Mutating a minibinder against adenylate kinase

The target is adenylate kinase from Nitrososphaerota.

Target sequence: MIVVTGSPGTGKHSVSDVLSGMLGLPVLDINGIASGAGLAGPGGVDTDLLRGQVRGRDGIAVGHLAPYVVDDPEAAVILRRSPYELERVYGGRGYDRAKISENVAAEILGVVAYEALSRYGEAAVQVDSTGRTAQETAEAAGRCMDGAPGDEVDWLGMVHEAGDIGRFFA

Starting binder: MSFSKSLRKFFEELQDAVKKKLGSLSEEALKIKQDIVMEAAREIYQYLIENPDASEKEKIDYLKDLKDEYKEKIKKL

Backbone model:
Amino acid sequence: MIVVTGSPGTGKHSVSDVLSGMLGLPVLDINGIASGAGLAGPGGVDTDLLRGQVRGRDGIAVGHLAPYVVDDPEAAVILRRSPYELERVYGGRGYDRAKISENVAAEILGVVAYEALSRYGEAAVQVDSTGRTAQETAEAAGRCMDGAPGDEVDWLGMVHEAGDIGRFFA
Amino acid sequence: MSFSKSLRKFFEELQDAVKKKLGSLSEEALKIKQDIVMEAAREIYQYLIENPDASEKEKIDYLKDLKDEYKEKIKKL
């Protein structure tokens, strides 16, 4: 099992589609599996039950919940994207300012990324999708699966050094 | 240690503490973590705008005090 995770707007599904073609593996959309099995409710998804739906399958598990349901991946690809680029992506999706601010700040603080980093350790690699196509990002991920180092990502440090804390956290 | 490095460490430790307290891997737990992390980030921003002349050491000491505050908040989850 390969995990592809990351914040909204990092290209998880597009990159997973390219990786699927590269590796000959099916895409397992974790949110889609949860919905199809009736596991999505008002309190969210019960990840123990969702793990049972995923156990024993092989493929590319994609979604922000994938780190909760895949125990021992061959690799975990954590997609990252610049907060400046994400602002534009979310604006283009018609998100209101509150939703843009909340999702950009979550990427800066690594809310989604840290779940995979803390759980998977050396099996996890970060791939920065900033300024890259889905094809380019998937090719970088493929190199990391073959032993290339992942990207170093420190949005909080970058934003602080740029004097932009107020832009994102006001 | 620089303020930038201290800030990253603060948020990593905050996230670990919330995850440990909640004990479950769920979408609800992720949302609670995100809300707490965002609250702390906004509080730190408010400190920075209220204290524009704070030294790097003063800012790092502030993070130590804030860490203790959030430890108490997390106990109430």

All structures and binding outcomes here are computer predictions, not laboratory measurements.

Q: Is F3K+E27V predicted to improve on the incumbent, the best design so far, which here is the starting binder?

A: No, it is a step backward. In the binder's first helix, K3 only grazes target H160, where F3 rested. In its second, V27 keeps the contact with target L65 and adds V45. Losing the aromatic contact may be the cost, but neither mutation is tested alone.

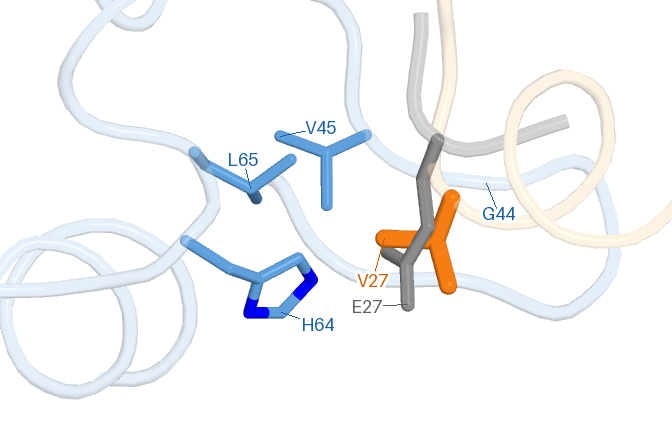
E27V beside target V45, H64 and L65, with the old side chain gray, the new one orange and target residues blue. Here and below, any dashes link polar atoms that lie close in one sampled model; the discussion ignores those that don't recur across predictions.

Q: Is L30F+Q34D likely to reinforce the interaction?

A: No, it likely undermines it severely. The mutant cannot be placed reliably. In the second helix, L30 lay against target E115, while Q34 touched V111 and hydrogen-bonded to E102. Aspartate could repel E102, or phenylalanine could crowd its site.

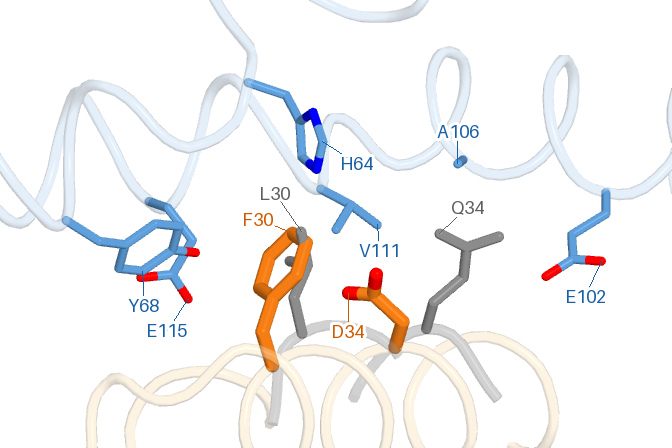
L30F+Q34D near target Y68, E102, V111 and E115.

Q: Would K33R be a predicted gain or loss for binding?

A: A gain, and it joins the incumbent. This second-helix arginine keeps lysine's salt bridge to target E115 and hydrogen bond to the V111 backbone. It also lies against Y114, a ring that plausibly suits its flat, charged tip.

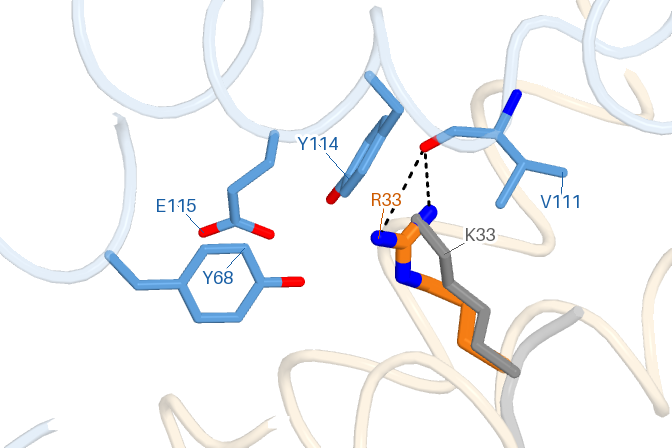
K33R with target Y68, V111, Y114 and E115.

Q: Is L7I+Y45I a predicted improvement over the incumbent?

A: No, it is a large step backward. In the first helix, I7 keeps target L156 but loses H160. In the second, I45 retains I165 and F169 and gains L109, but gives up G166 and A170. The binder shifts, perhaps because these branched side chains fit differently.

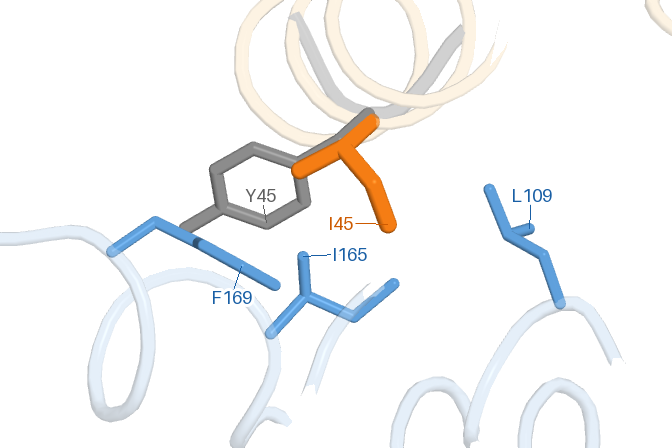
Y45I near target L109, I165 and F169, with the old binder laid onto the new pose.

Q: Is S4T+Q15M likely to strengthen the interaction?

A: No, it likely weakens it greatly. The first helix loses hydrogen bonds from S4 to target E161 and from Q15 to the L109 backbone. M15 touches V111 and Y114 but cannot replace an amide donor, which may explain part of the loss.

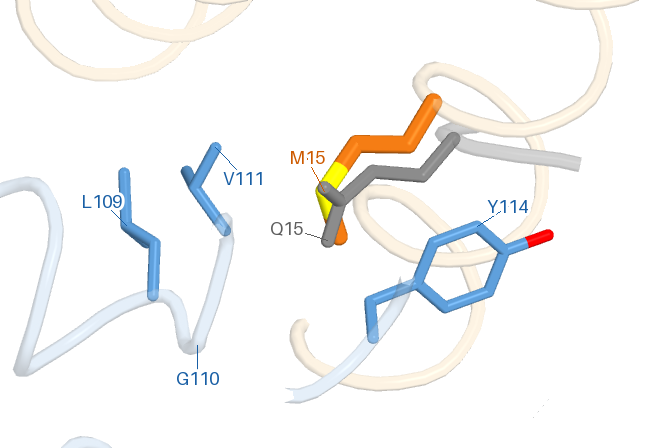
Q15M beside target L109, G110, V111 and Y114.

Q: Would R8D+R33L be an expected gain or loss?

A: A heavy loss. No dependable binding arrangement emerges. Binder R8, in the first helix, sat against target D154, which aspartate could repel. Leucine at 33 can neither pair with target E115 nor donate a side-chain hydrogen bond to V111.

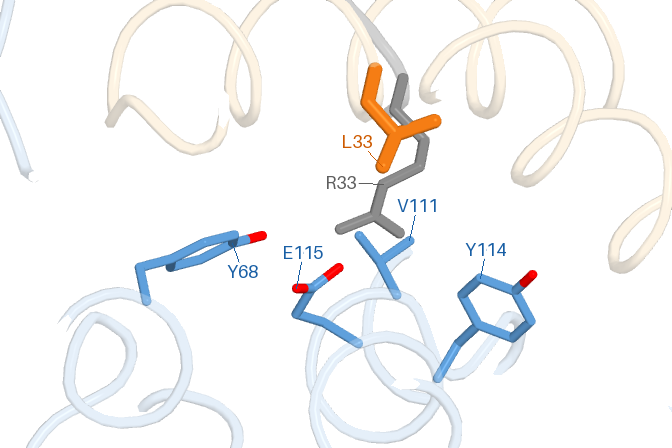
R33L near target Y68, V111, Y114 and E115.

Q: Is A41Y predicted to improve on the incumbent?

A: Yes, and it is carried forward. Alanine in the second helix touched target L109 and F169. Tyrosine keeps these, reaches A105 and I165, and hydrogen-bonds to the I165 backbone. The ring probably fills hydrophobic space that alanine left empty.

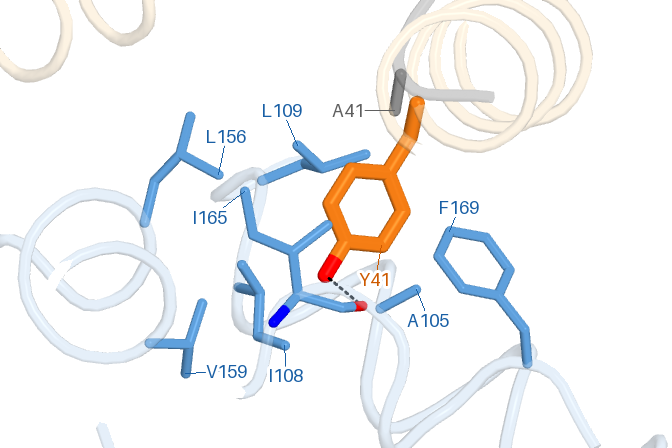
A41Y among target A105, L109, L156, I165 and F169.

Q: Is F11N+Y45R likely to reinforce the interaction?

A: Yes, likely so, and both mutations are kept. In the first helix, N11 preserves phenylalanine's contacts with target L109 and L156 while hydrogen-bonding to the L109 backbone. R45 trades target I165 for A170 and bonds to the G166 backbone. Both appear to satisfy exposed backbone groups, though this mutant cannot divide the credit.

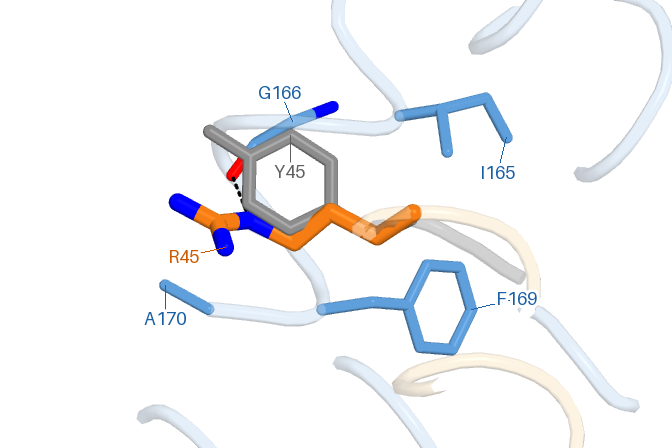
Y45R beside target I165, G166, F169 and A170.

Q: Would V37W+L48V be a predicted gain or loss?

A: A large loss. In the second helix, V37 touched target L109, whereas W37 meets V111 instead. Binder R33 loses its bond to the V111 backbone, suggesting crowding. V48 still touches target I165 as leucine did, but may share the blame.

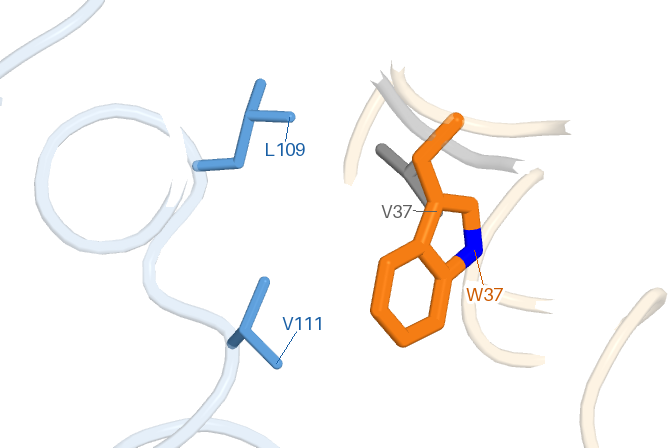
V37W with target L109 and V111.

Q: Is N11Q an expected improvement over the incumbent?

A: No, it is far worse. Glutamine still touches target L109 but loses the backbone hydrogen bond and the L156 contact. Its extra methylene apparently puts the amide in the wrong place.

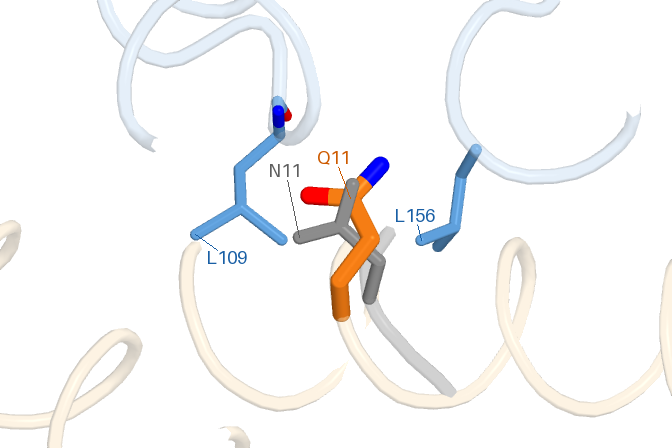
N11Q with target L109 and L156.

Q: Is R45N likely to strengthen the interaction?

A: No, it likely leaves it about the same, and R45 stays. Asparagine hydrogen-bonds to the backbones of target G166 and F169, and touches I165 and F169. Positive charge therefore seems dispensable here.

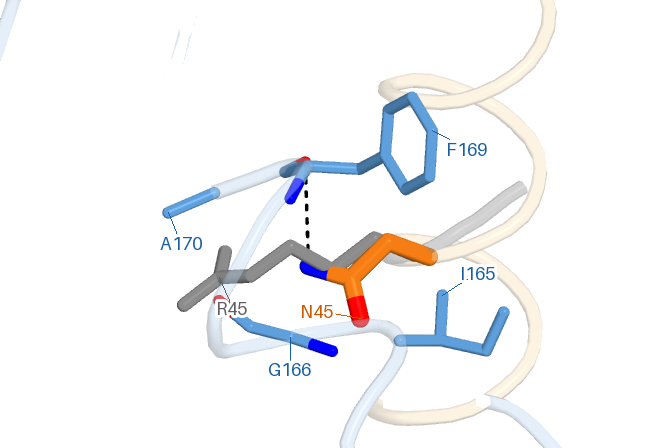
R45N beside target I165, G166, F169 and A170.

Q: Would R33Y+Q34W be a computed gain or loss?

A: A major loss. The mutant finds no convincing position on the target. It removes the binder residues that paired with target E115 and bonded to V111 and E102. Neighboring bulky rings may also be hard to accommodate.

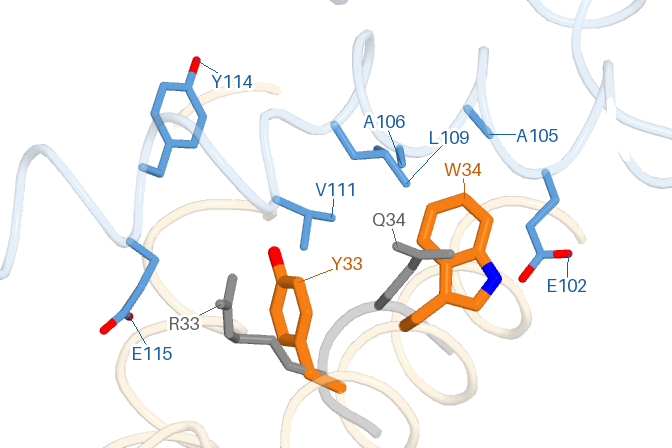
R33Y+Q34W near target E102, A106, V111, Y114 and E115.

Q: Is L7R+Y41R predicted to improve on the incumbent?

A: No, it is a big step backward. Its placement is unreliable. Binder L7 lay against target H160, and Y41 now against L109, L156 and F169. Burying charge in that hydrophobic patch is a plausible penalty, although L7R could contribute.

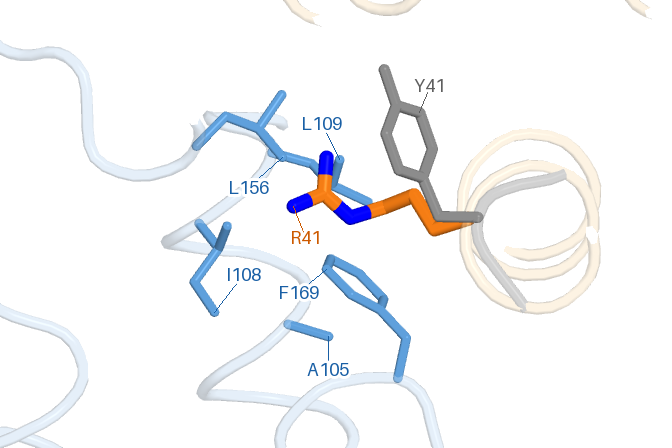
Y41R near target L109, L156 and F169, with the mutant laid onto the earlier design's pose.

Q: Is N11F likely to reinforce the interaction?

A: No, it likely undermines it badly. The restored phenylalanine touches target L109 but forfeits the backbone bond and L156, while binder F3 and L7 leave target H160. This isolates position 11 and suggests asparagine matters in the current design.

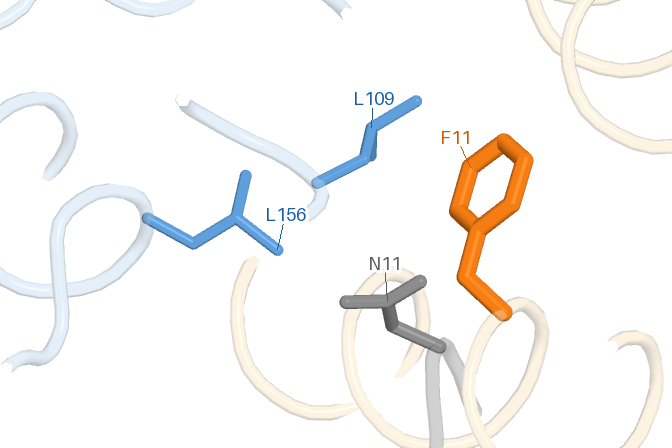
N11F with target L109 and L156.

Q: Would R33M be a predicted gain or loss?

A: A steep loss. No trustworthy complex is modelled. Methionine is long and flexible but cannot supply the salt bridge to target E115 or the donor for V111. As a lone mutation, it suggests that position 33 needs a positively charged donor.

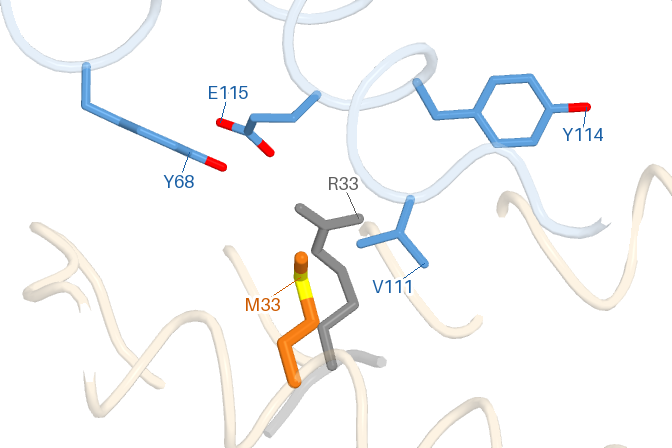
R33M near target Y68, V111, Y114 and E115.

Q: Is R45E an expected improvement over the incumbent?

A: No, it is much worse. Glutamate touches target I165 and G166 but loses F169, A170 and the G166 backbone bond. Unlike tyrosine, arginine or asparagine, its charged tip cannot donate a hydrogen bond, and it may be repelled by nearby carbonyl oxygens.

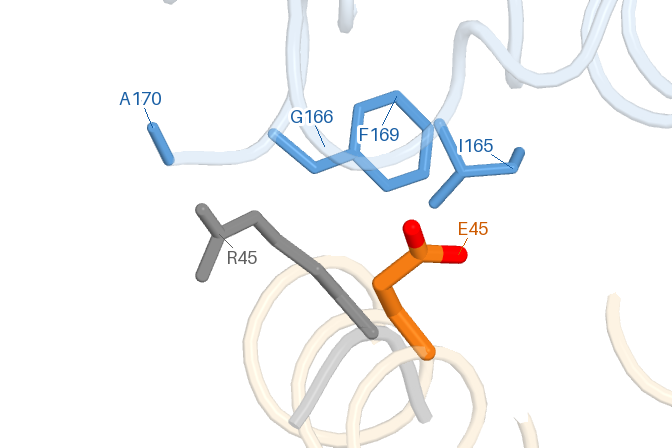
R45E beside target I165, G166, F169 and A170.

Q: Is K19Q+L25F likely to strengthen the interaction?

A: Yes, likely so, and both are retained. In the first helix, Q19 keeps target Y114 but surrenders lysine's salt bridge to E115 and bond to S118. In the loop, L25 touched target Y68 and backbone-bonded to T47, while F25 spreads across Y68, E115, S118 and R119. Broader packing may outweigh the lost bonds, but neither mutation is isolated.

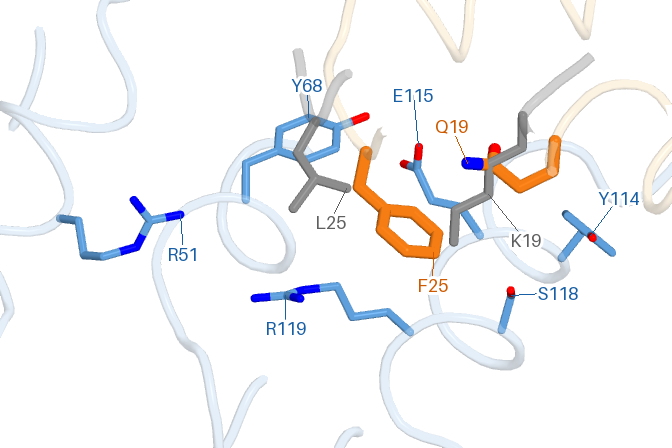
K19Q+L25F near target Y68, Y114, E115, S118 and R119.

The best design carries F11N+K19Q+L25F+K33R+A41Y+Y45R. It is predicted to bind far better than the starting binder, with a confidently modelled interface.

Final binder: MSFSKSLRKFNEELQDAVQKKLGSFSEEALKIRQDIVMEAYREIRQYLIENPDASEKEKIDYLKDLKDEYKEKIKKL

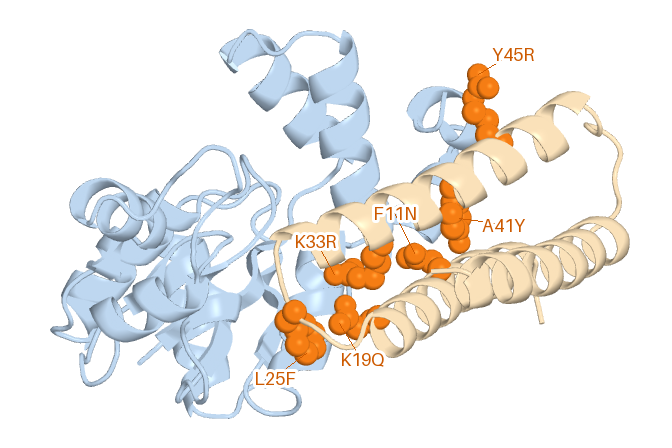
The final complex, with the target pale blue, the binder pale orange and side chains that differ from the start as orange spheres.

The predictions favor a binder that combines hydrophobic packing with precisely placed hydrogen-bond donors. The clearest preferences are arginine at binder position 33 for target V111, Y114 and E115, asparagine at 11 for the L109 backbone, and tyrosine at 41 for the patch around L109, L156 and F169. Position 45 accepts arginine or asparagine against the G166 backbone.

Paired mutations give weaker support for keeping binder F3 and L7 against target H160, Q15 at the L109 backbone, F25 near Y68, Q34 at E102, and a compact V37 against L109.

The predictions disfavor uncharged replacements at 33, glutamine or phenylalanine at 11, and glutamate at 45. Less certainly, they argue against acids at 8 or 34, charge at 41, and bulky rings at 30, 34 or 37.